Target, a bacterial YwqK family antitoxin of a toxin-antitoxin system: MSPDPHTGMIEYADGSKVWYRDGQLHREDGPAIEYADGRKEWYRDGQLHREDGPAIEYADGRKEWYRDGQRHREDGPAIEYANGSKVWYRDGQRHREDGPAIEYADGRKEWYRDGQRVQTP

Starting design, a 67-residue minibinder: MEEEKEEIVRKMLASAFKALKFLRKLEDIVDKPGFDDLSEEIKKIIDEARKGVIKFLYFLLQLLKEL

Co-folded model of the target and the binder:
């Protein structure tokens, strides 16, 4: 297969690597950005996206799920903080139908529906 | 002349990647559970800025390939 002239990889002086296709951040079999500090970001056609795992893996263990550039996860929190806190998102908005949309590491909880804070039951 | 243009574009690419990294650092500062309402608005603003930097990277990559 001939190389696509708009597909490639750039390595920066600090060791970070960026993959692109058609001039957009993109990589089919791995993260499209590998930062020198260990953070990794998955992109599809210029948007944060990963179907089978977090689209951002932070060096400290924090993880974030994205679909088509928006924070989103159907069956679990879309942000898992390194300290154990968790936040649920649907289509870029804090949201959880059957429980708190924010579970703090210290046990506090907050409820949101379509980005709006709601009262606890 | 073309060599000078390529050098300028490569410097812009490096600077644009630095901008992307700084936007990440800003998000890391505000992305604390205790600032959820404020951090949510700031995250939205940072997300739009990130999209803009990515579009700029795209433009710069096209310029580089035409040189």
């Amino acid at each position: 297969m001939s190389p696509d002239p708009h597909t490639g990889m750039i390595e920066y002086a600090d060791g970070s690597k960026v993959w692109y296709r058609d001039g957009q951040l993109h990589r089919e079999d791995g993260p499209a950005i590998e930062y020198a500090d260990g953070r990794k970001e998955w992109y599809r056609d210029g948007q944060l996206h990963r179907e089978d795992g977090p689209a951002i893996e932070y060096a400290d263990g924090r993880k974030e799920w994205y679909r088509d550039g928006q924070r989103h996860r159907e069956d679990g929190p879309a942000i898992e903080y390194a300290n154990g806190s968790k936040v649920w998102y649907r289509d870029g908005q804090r949201h959880r139908e059957d429980g708190p949309a924010i579970e703090y590491a210290d046990g506090r909880k907050e409820w949101y529906r379509d980005g709006q804070r709601v009262q606890t039951p | 002349m073309e060599e000078e243009k390529e050098e300028i574009v490569r410097k812009m690419l490096a600077s644009a990647f630095k901008a992307l990294k700084f936007l990440r650092k800003l998000e890391d500062i505000v992305d604390k559970p205790g600032f959820d309402d404020l951090s949510e608005e700031i995250k939205k603003i940072i997300d739009e800025a990130r999209k803009g930097v990515i579009k700029f990277l795209y433009f710069l990559l096209q310029l580089l390939k035409e040189l």

The site ran across the target's tyrosine-rich strands and adjoining loops. The binder's first helix laid Phe17 against target Tyr12, Ser16, Val18, Ile33 and Tyr35, and paired Asp28 with target Arg39 and Arg62. Its connecting loop reached target Tyr81, Arg94 and Tyr104, while its second helix extended to target Tyr20 and Leu25. All structures and binding changes here were computed, and none was confirmed by measurement.

## Candidate 1

Lys43 to Phe with Asp47 to Tyr, both in the second helix: a predicted wash. Phe43 replaced a like-charge encounter with packing against target Arg71. Tyr47 packed on target Leu48 and Gly69 and hydrogen-bonded to their backbones, where aspartate had hardly reached the target. These contacts brought no evident benefit, and neither substitution was kept.

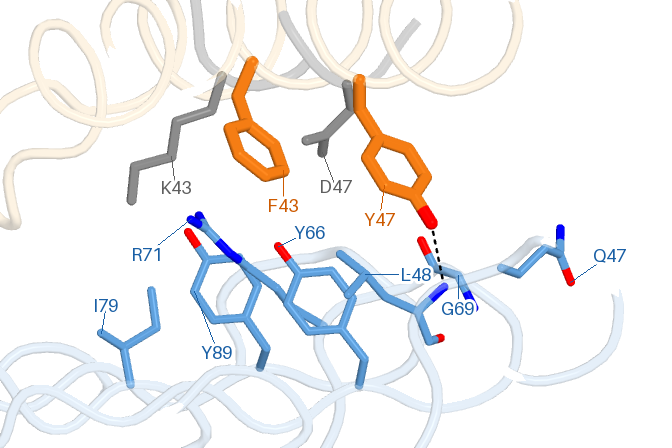
Lys43 to Phe and Asp47 to Tyr near target Leu48, Gly69 and Arg71, with old side chains gray, new ones orange and target residues blue. Throughout, dashed lines are the polar contacts of just the one model drawn; the text counts only contacts that most of the models share.

## Candidate 2

The sequence containing Phe17 to Pro was predicted to bind more loosely, and no reliable pose emerged. Proline removed the ring that had filled the patch around target Tyr12, Val18, Ile33 and Tyr35, and it probably also disturbed the first helix. Phe17 stayed.

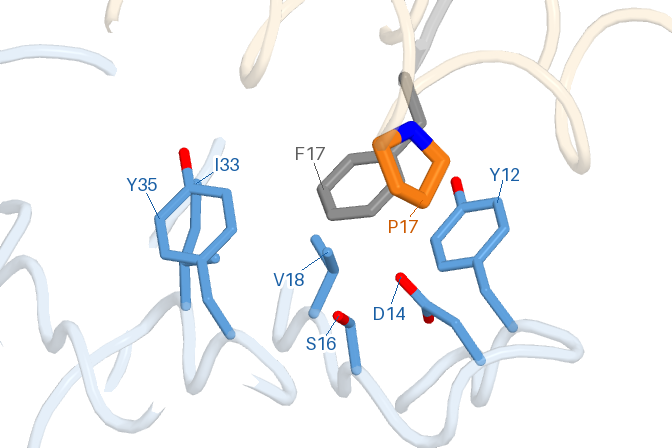
Phe17 to Pro, laid onto the earlier pose, near target Tyr12, Val18, Ile33 and Tyr35.

## Candidate 3

When introduced together, Asp28 to Lys and Tyr58 to Leu impaired predicted binding and left the pose uncertain. Lysine put a positive charge where aspartate had paired with target Arg39 and Arg62, and leucine removed a ring resting on target Gly23 and Gln24. Either could have been responsible, and both were dropped.

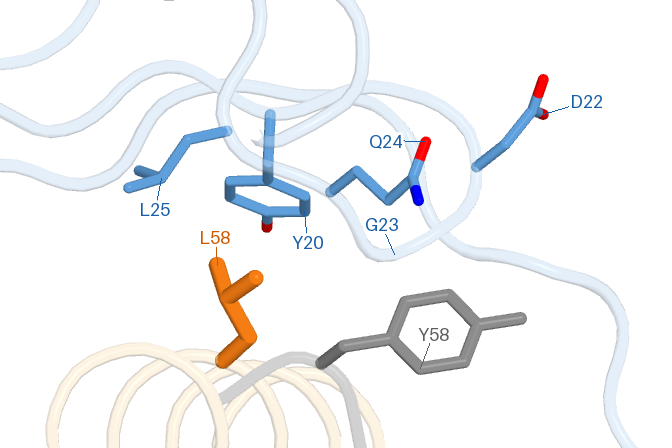
Tyr58 to Leu near target Gly23, Gln24 and Leu25.

## Candidate 4

With Phe35 to Pro and Lys43 to Phe, predicted binding improved. In the loop, Phe35 had lacked a stable partner, whereas proline packed against target Arg94 and Tyr112, and the backbone of binder Lys32 gained hydrogen bonds to target Tyr81 and Arg94. Phe43 only grazed target Arg71 but removed a repulsion. Proline may have stiffened the loop helpfully, though it was not tested alone. This became the working design.

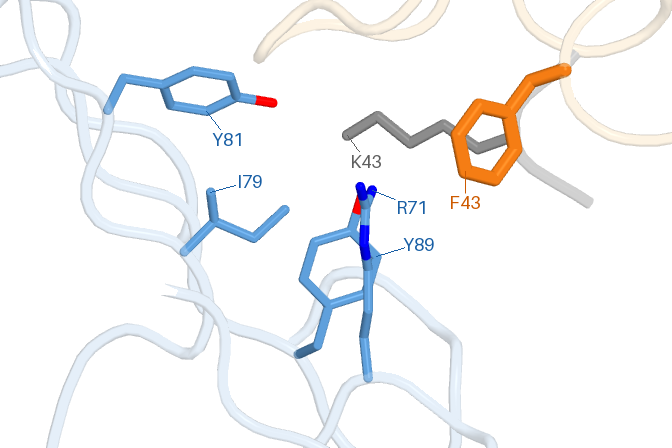
Lys43 to Phe near target Arg71, Ile79, Tyr81 and Tyr89.

## Candidate 5

Arg24 to Glu, Asp31 to Trp and Glu40 to Asp, and their consequence for complex formation: a large predicted loss. Trp31 packed on target Arg62 and Tyr81 but gave up salt bridges to target Arg62 and Arg71. Glu24 lost a salt bridge to target Glu41 and sat near target Asp37, a like charge. Asp40 still paired with target Arg94. The broken charge pairs were a plausible cause, and the working design stood.

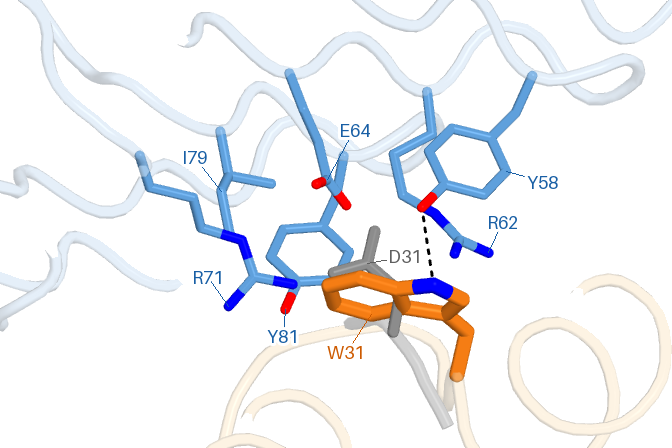
Asp31 to Trp near target Arg62, Arg71 and Tyr81, with the old binder laid onto the new pose.

## Candidate 6

In terms of binding, Pro33 to Gly was predicted to be on par with the working design. Proline's packing against target Tyr81, Ser85 and Tyr104 vanished, along with several loop hydrogen bonds. The pose shifted, however, and binder Pro35 picked up target Tyr81, Val87 and Ile102, perhaps compensating. Glycine was not adopted.

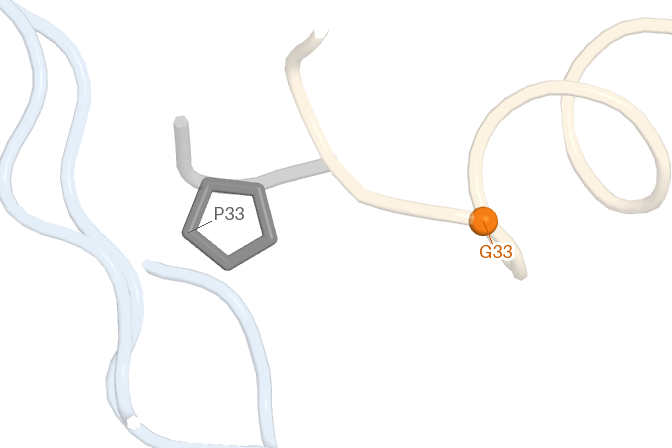
Pro33 to Gly, with the old binder laid onto the new pose and no target residue close enough to draw.

## Candidate 7

Lys21 to Arg with Gly34 to Met: a probable impairment of predicted binding. Arginine reproduced lysine's salt bridge to target Asp14 and packing on target Tyr35. Met34 made only glancing contacts, while binder residues 32 and 33 lost backbone hydrogen bonds to the target. The loop may have needed glycine's flexibility, and both substitutions were discarded.

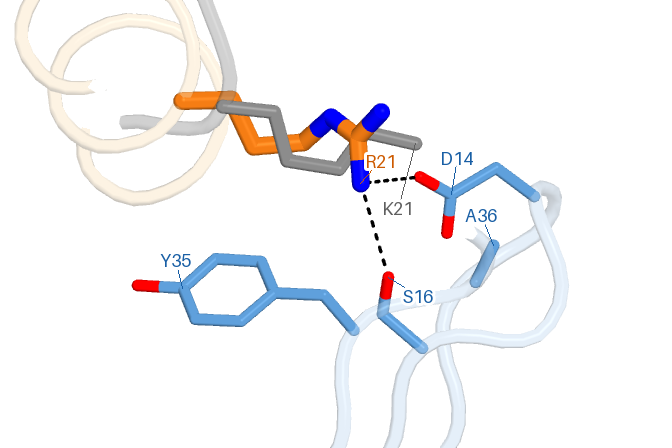
Lys21 to Arg near target Asp14 and Tyr35.

## Candidate 8

The sequence containing Leu13 to Phe, Pro33 to Val and Pro35 to Leu was predicted to bind far more loosely, with no dependable pose. Leu13 had only brushed the target, but the prolines had packed against target Tyr81, Tyr104, Arg94 and Tyr112. Losing both may have unsettled the loop, although the bulkier Phe13 could have contributed. None was kept.

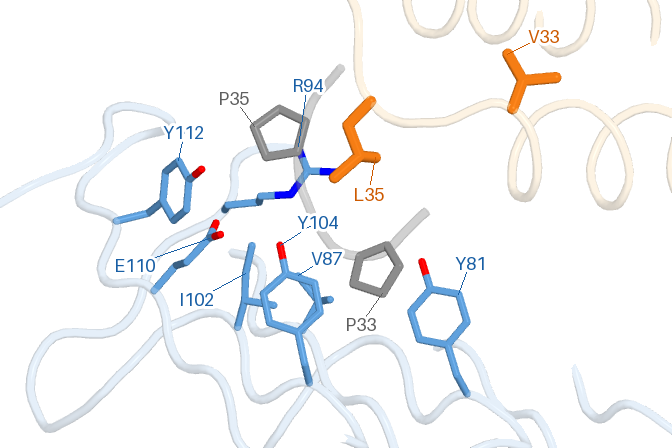
Pro35 to Leu and Pro33 to Val, laid onto the earlier pose, near target Tyr81, Arg94, Tyr104 and Tyr112.

## Candidate 9

Introduced alone, Tyr58 to Gln improved predicted binding. In the second helix, tyrosine had rested on target Gln24. Glutamine packed against target Gln24, Leu25 and Gly46 and hydrogen-bonded to the Leu25 backbone, suggesting that a slim amide suited these loops. The binder's Gly34 backbone also gained a bond to target Tyr104. Gln58 joined the working design.

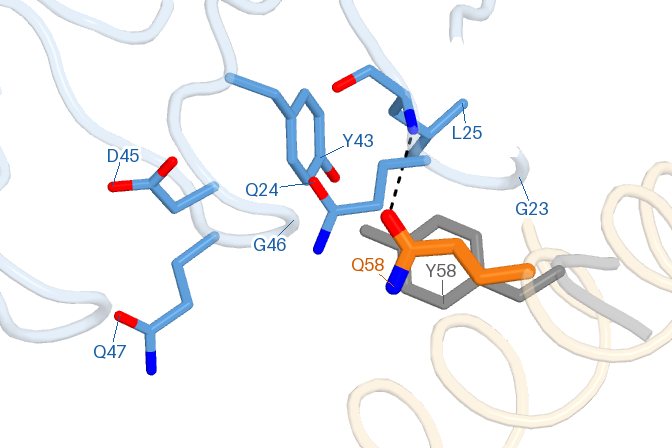
Tyr58 to Gln near target Gln24, Leu25 and Gly46.

## Candidate 10

With Glu40 to Tyr and Lys65 to Val, predicted binding held steady. Tyr40 packed against target Arg94 in place of a salt bridge, and Val65 touched target Tyr20 instead of His6 and Asp22. New packing may have offset the lost salt bridge and several loop hydrogen bonds. The working design was unchanged.

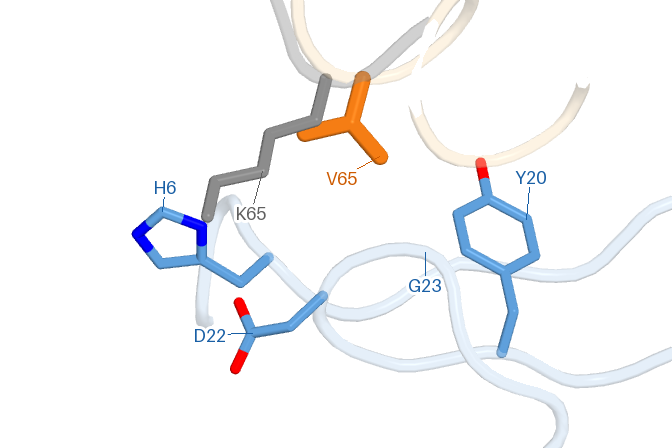
Lys65 to Val near target His6, Tyr20 and Asp22.

## Candidate 11

Leu20 to Ile, Glu40 to Lys and Gln58 to Lys, and their effect on the complex: a large predicted loss. Position 20 remained marginal to the interface. Lys40 replaced the salt bridge to target Arg94 with a like charge that scarcely made contact. Lys58 retained only target Gly46, losing the bond to target Leu25. Both lysines were plausible culprits, and all three substitutions were dropped.

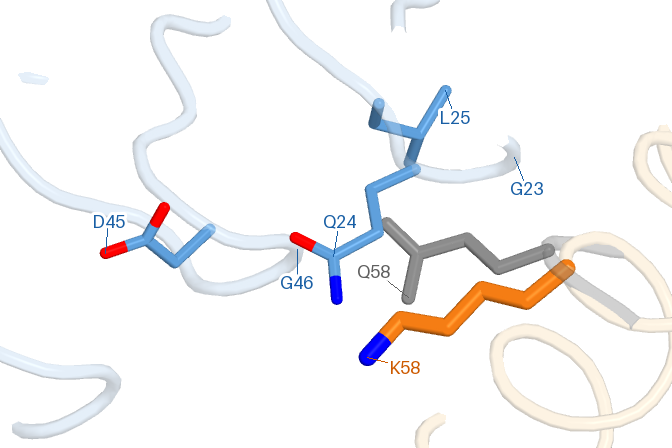
Gln58 to Lys near target Gln24, Leu25 and Gly46.

## Candidate 12

Ile54 to Val, Leu57 to Tyr and Gln62 to Lys made the binder superior to the working design in predicted binding. Leu57 had just grazed target Leu25, whereas tyrosine packed on target Tyr12, Val18 and Leu25 and hydrogen-bonded to Tyr12. Val54 largely withdrew from target Leu25 and Tyr43, and Lys62 settled against target Gly23. Tyr57 looked the likeliest contributor, but was not isolated. All three were carried forward.

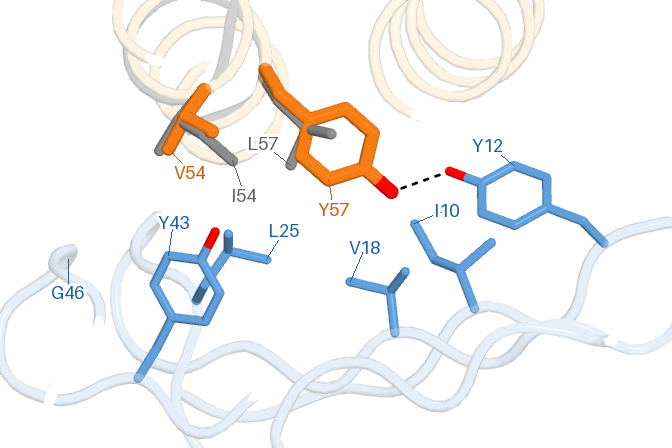
Leu57 to Tyr and Ile54 to Val near target Tyr12, Val18, Leu25 and Tyr43.

## Candidate 13

Ser15 to Ile in the first helix: a predicted wash. Neither side chain made lasting contact with the target, so the added hydrophobic surface presumably had nothing to bind. Serine remained.

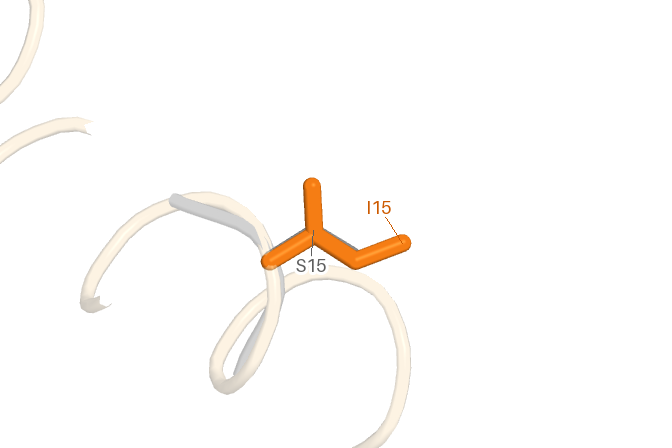
Ser15 to Ile, with no target residue close enough to draw.

## Candidate 14

The sequence containing Arg10 to Tyr, Arg24 to Ala and Pro33 to Met was predicted to bind about as tightly as before. Tyr10 and Met33 found no steady partners. Ala24 shed both a salt bridge to target Glu41 and a repulsion from target Arg39. The pose shifted, and binder Glu27 replaced Asp28 as the partner of target Arg39, possibly balancing the losses. Nothing was carried forward.

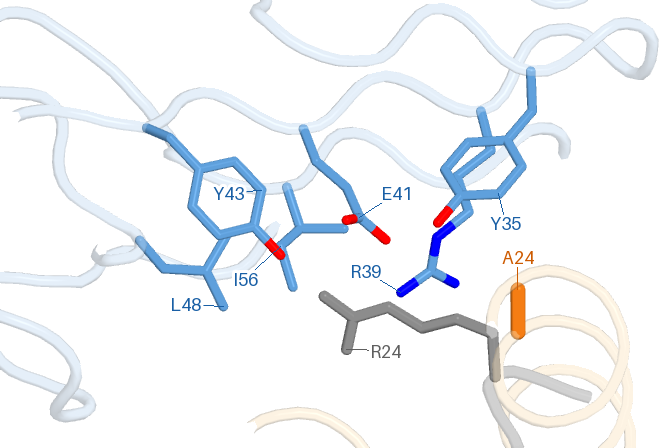
Arg24 to Ala near target Arg39, Glu41 and Tyr43.

## Candidate 15

When introduced together, Ala14 to Ser, Arg24 to Glu and Tyr57 to Phe impaired predicted binding. Ser14 loosened its packing on target Tyr12, and Phe57 lost both packing and hydrogen bonding there, though it kept target Val18 and Leu25. Glu24 again traded pairing with target Glu41 for proximity to target Asp37. Either the weaker hold on Tyr12 or the charge reversal could explain the result. The working design stood.

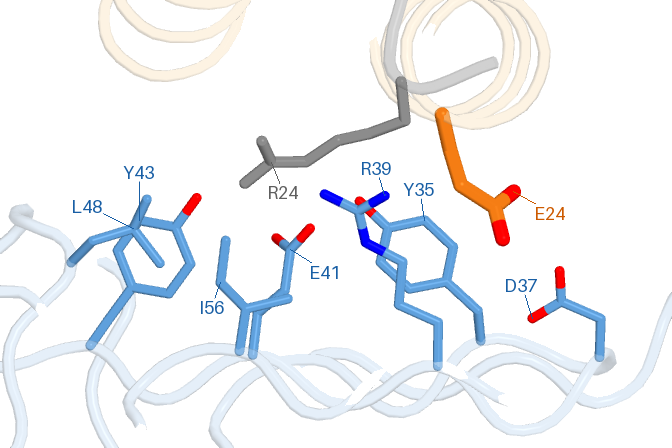
Arg24 to Glu near target Asp37, Arg39 and Glu41.

## Candidate 16

With Asp31 to Met and Val54 to His, predicted binding weakened sharply. His54 gained packing and a hydrogen bond with target Tyr43. Met31 kept a bond to target Tyr81, now through its backbone, but lost the salt bridges to target Arg62 and Arg71. The echo of candidate 5 suggested that these arginines favored an acidic partner. Both substitutions were discarded.

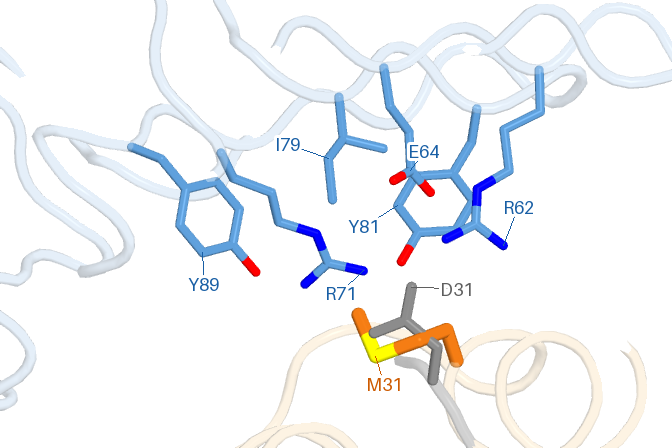
Asp31 to Met near target Arg62, Arg71 and Tyr81.

## Candidate 17

Leu13 to Met and Lys65 to Glu, and their consequence for complex formation: no predicted difference. Met13, like leucine, only skimmed target Ile10 and Tyr12. Glu65 gave up a salt bridge to target Asp22, which apparently mattered little so near the binder's end. Neither was retained.

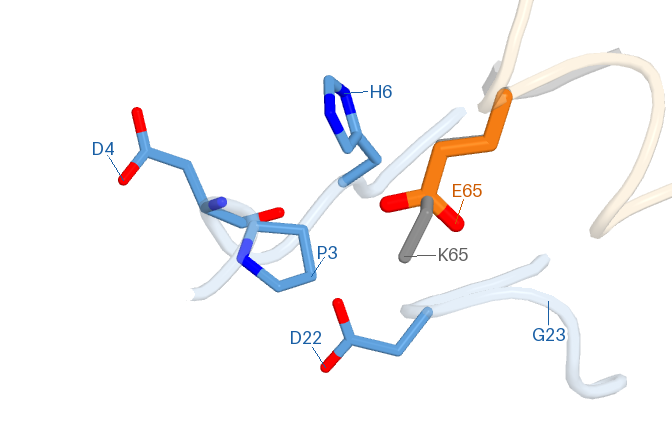
Lys65 to Glu near target His6, Asp22 and Gly23.

## Candidate 18

In predicted binding, Glu40 to Asp left the binder level with the working design. The shorter acid still formed the salt bridge to target Arg94, making it an unlikely cause of the loss in candidate 5. Glu40 stayed.

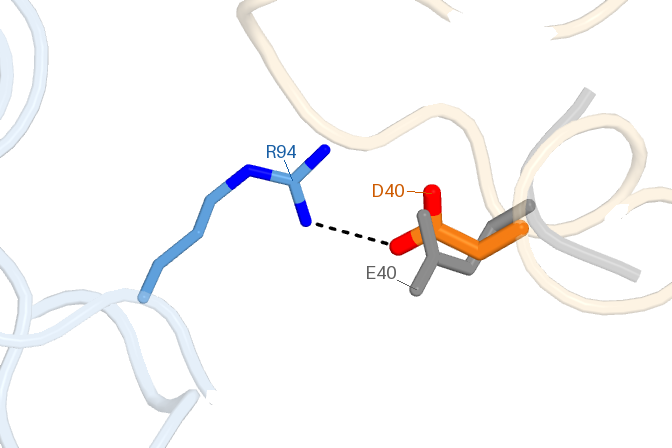
Glu40 to Asp beside target Arg94.

## Candidate 19

Gln58 to Tyr, restoring the starting residue: a probable impairment of predicted binding. Tyrosine packed on the same target residues as glutamine, but its hydrogen bond went to the backbone of target Gly46 instead of Leu25. Binder Tyr57 also lost its packing on Leu25, so the ring may have crowded its neighbor. Gln58 was kept.

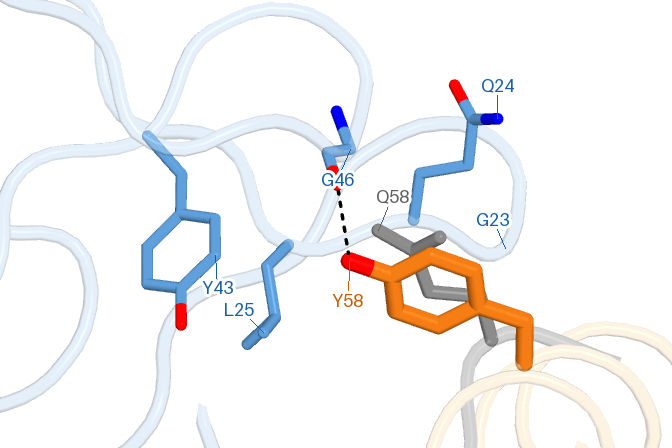
Gln58 to Tyr near target Gln24, Leu25 and Gly46.

## What the predictions favored

The best design was candidate 12, predicted to bind far better than the start and with a confidently modelled interface. It carried Phe35 to Pro, Lys43 to Phe, Ile54 to Val, Leu57 to Tyr, Tyr58 to Gln and Gln62 to Lys.

Final design: MEEEKEEIVRKMLASAFKALKFLRKLEDIVDKPGPDDLSEEIFKIIDEARKGVVKFYQFLLKLLKEL

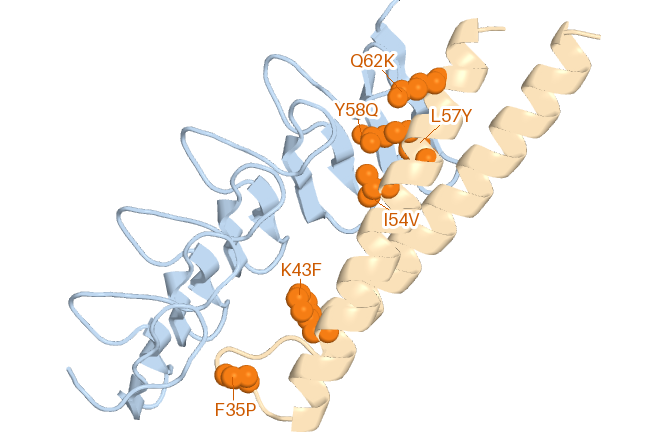
The final complex, with the target pale blue, the binder pale orange and side chains that differ from the start as orange spheres.

The predictions favored aromatic rings on the patch around target Tyr12 and Val18, supplied by binder Phe17 and Tyr57, the latter adding a hydrogen bond. Next door, glutamine at binder position 58 reached the target's Leu25 backbone and outperformed tyrosine in both directions of the swap.

Facing target Arg39, Arg62 and Arg71, the favored binder residues were the acids Asp28 and Asp31. In the loop, Gly34 and Pro35 accompanied backbone bonds to target Tyr81, Arg94 and Tyr104. These preferences rested on combined substitutions and were less certain. Binder positions 15, 33 and 65 tolerated change, as did position 40 with aspartate or tyrosine.

The predictions argued against proline at binder position 17 and, more tentatively, against lysine at 28, 40 or 58, glutamate at 24, hydrophobic replacements for Asp31, and removing both loop prolines at once.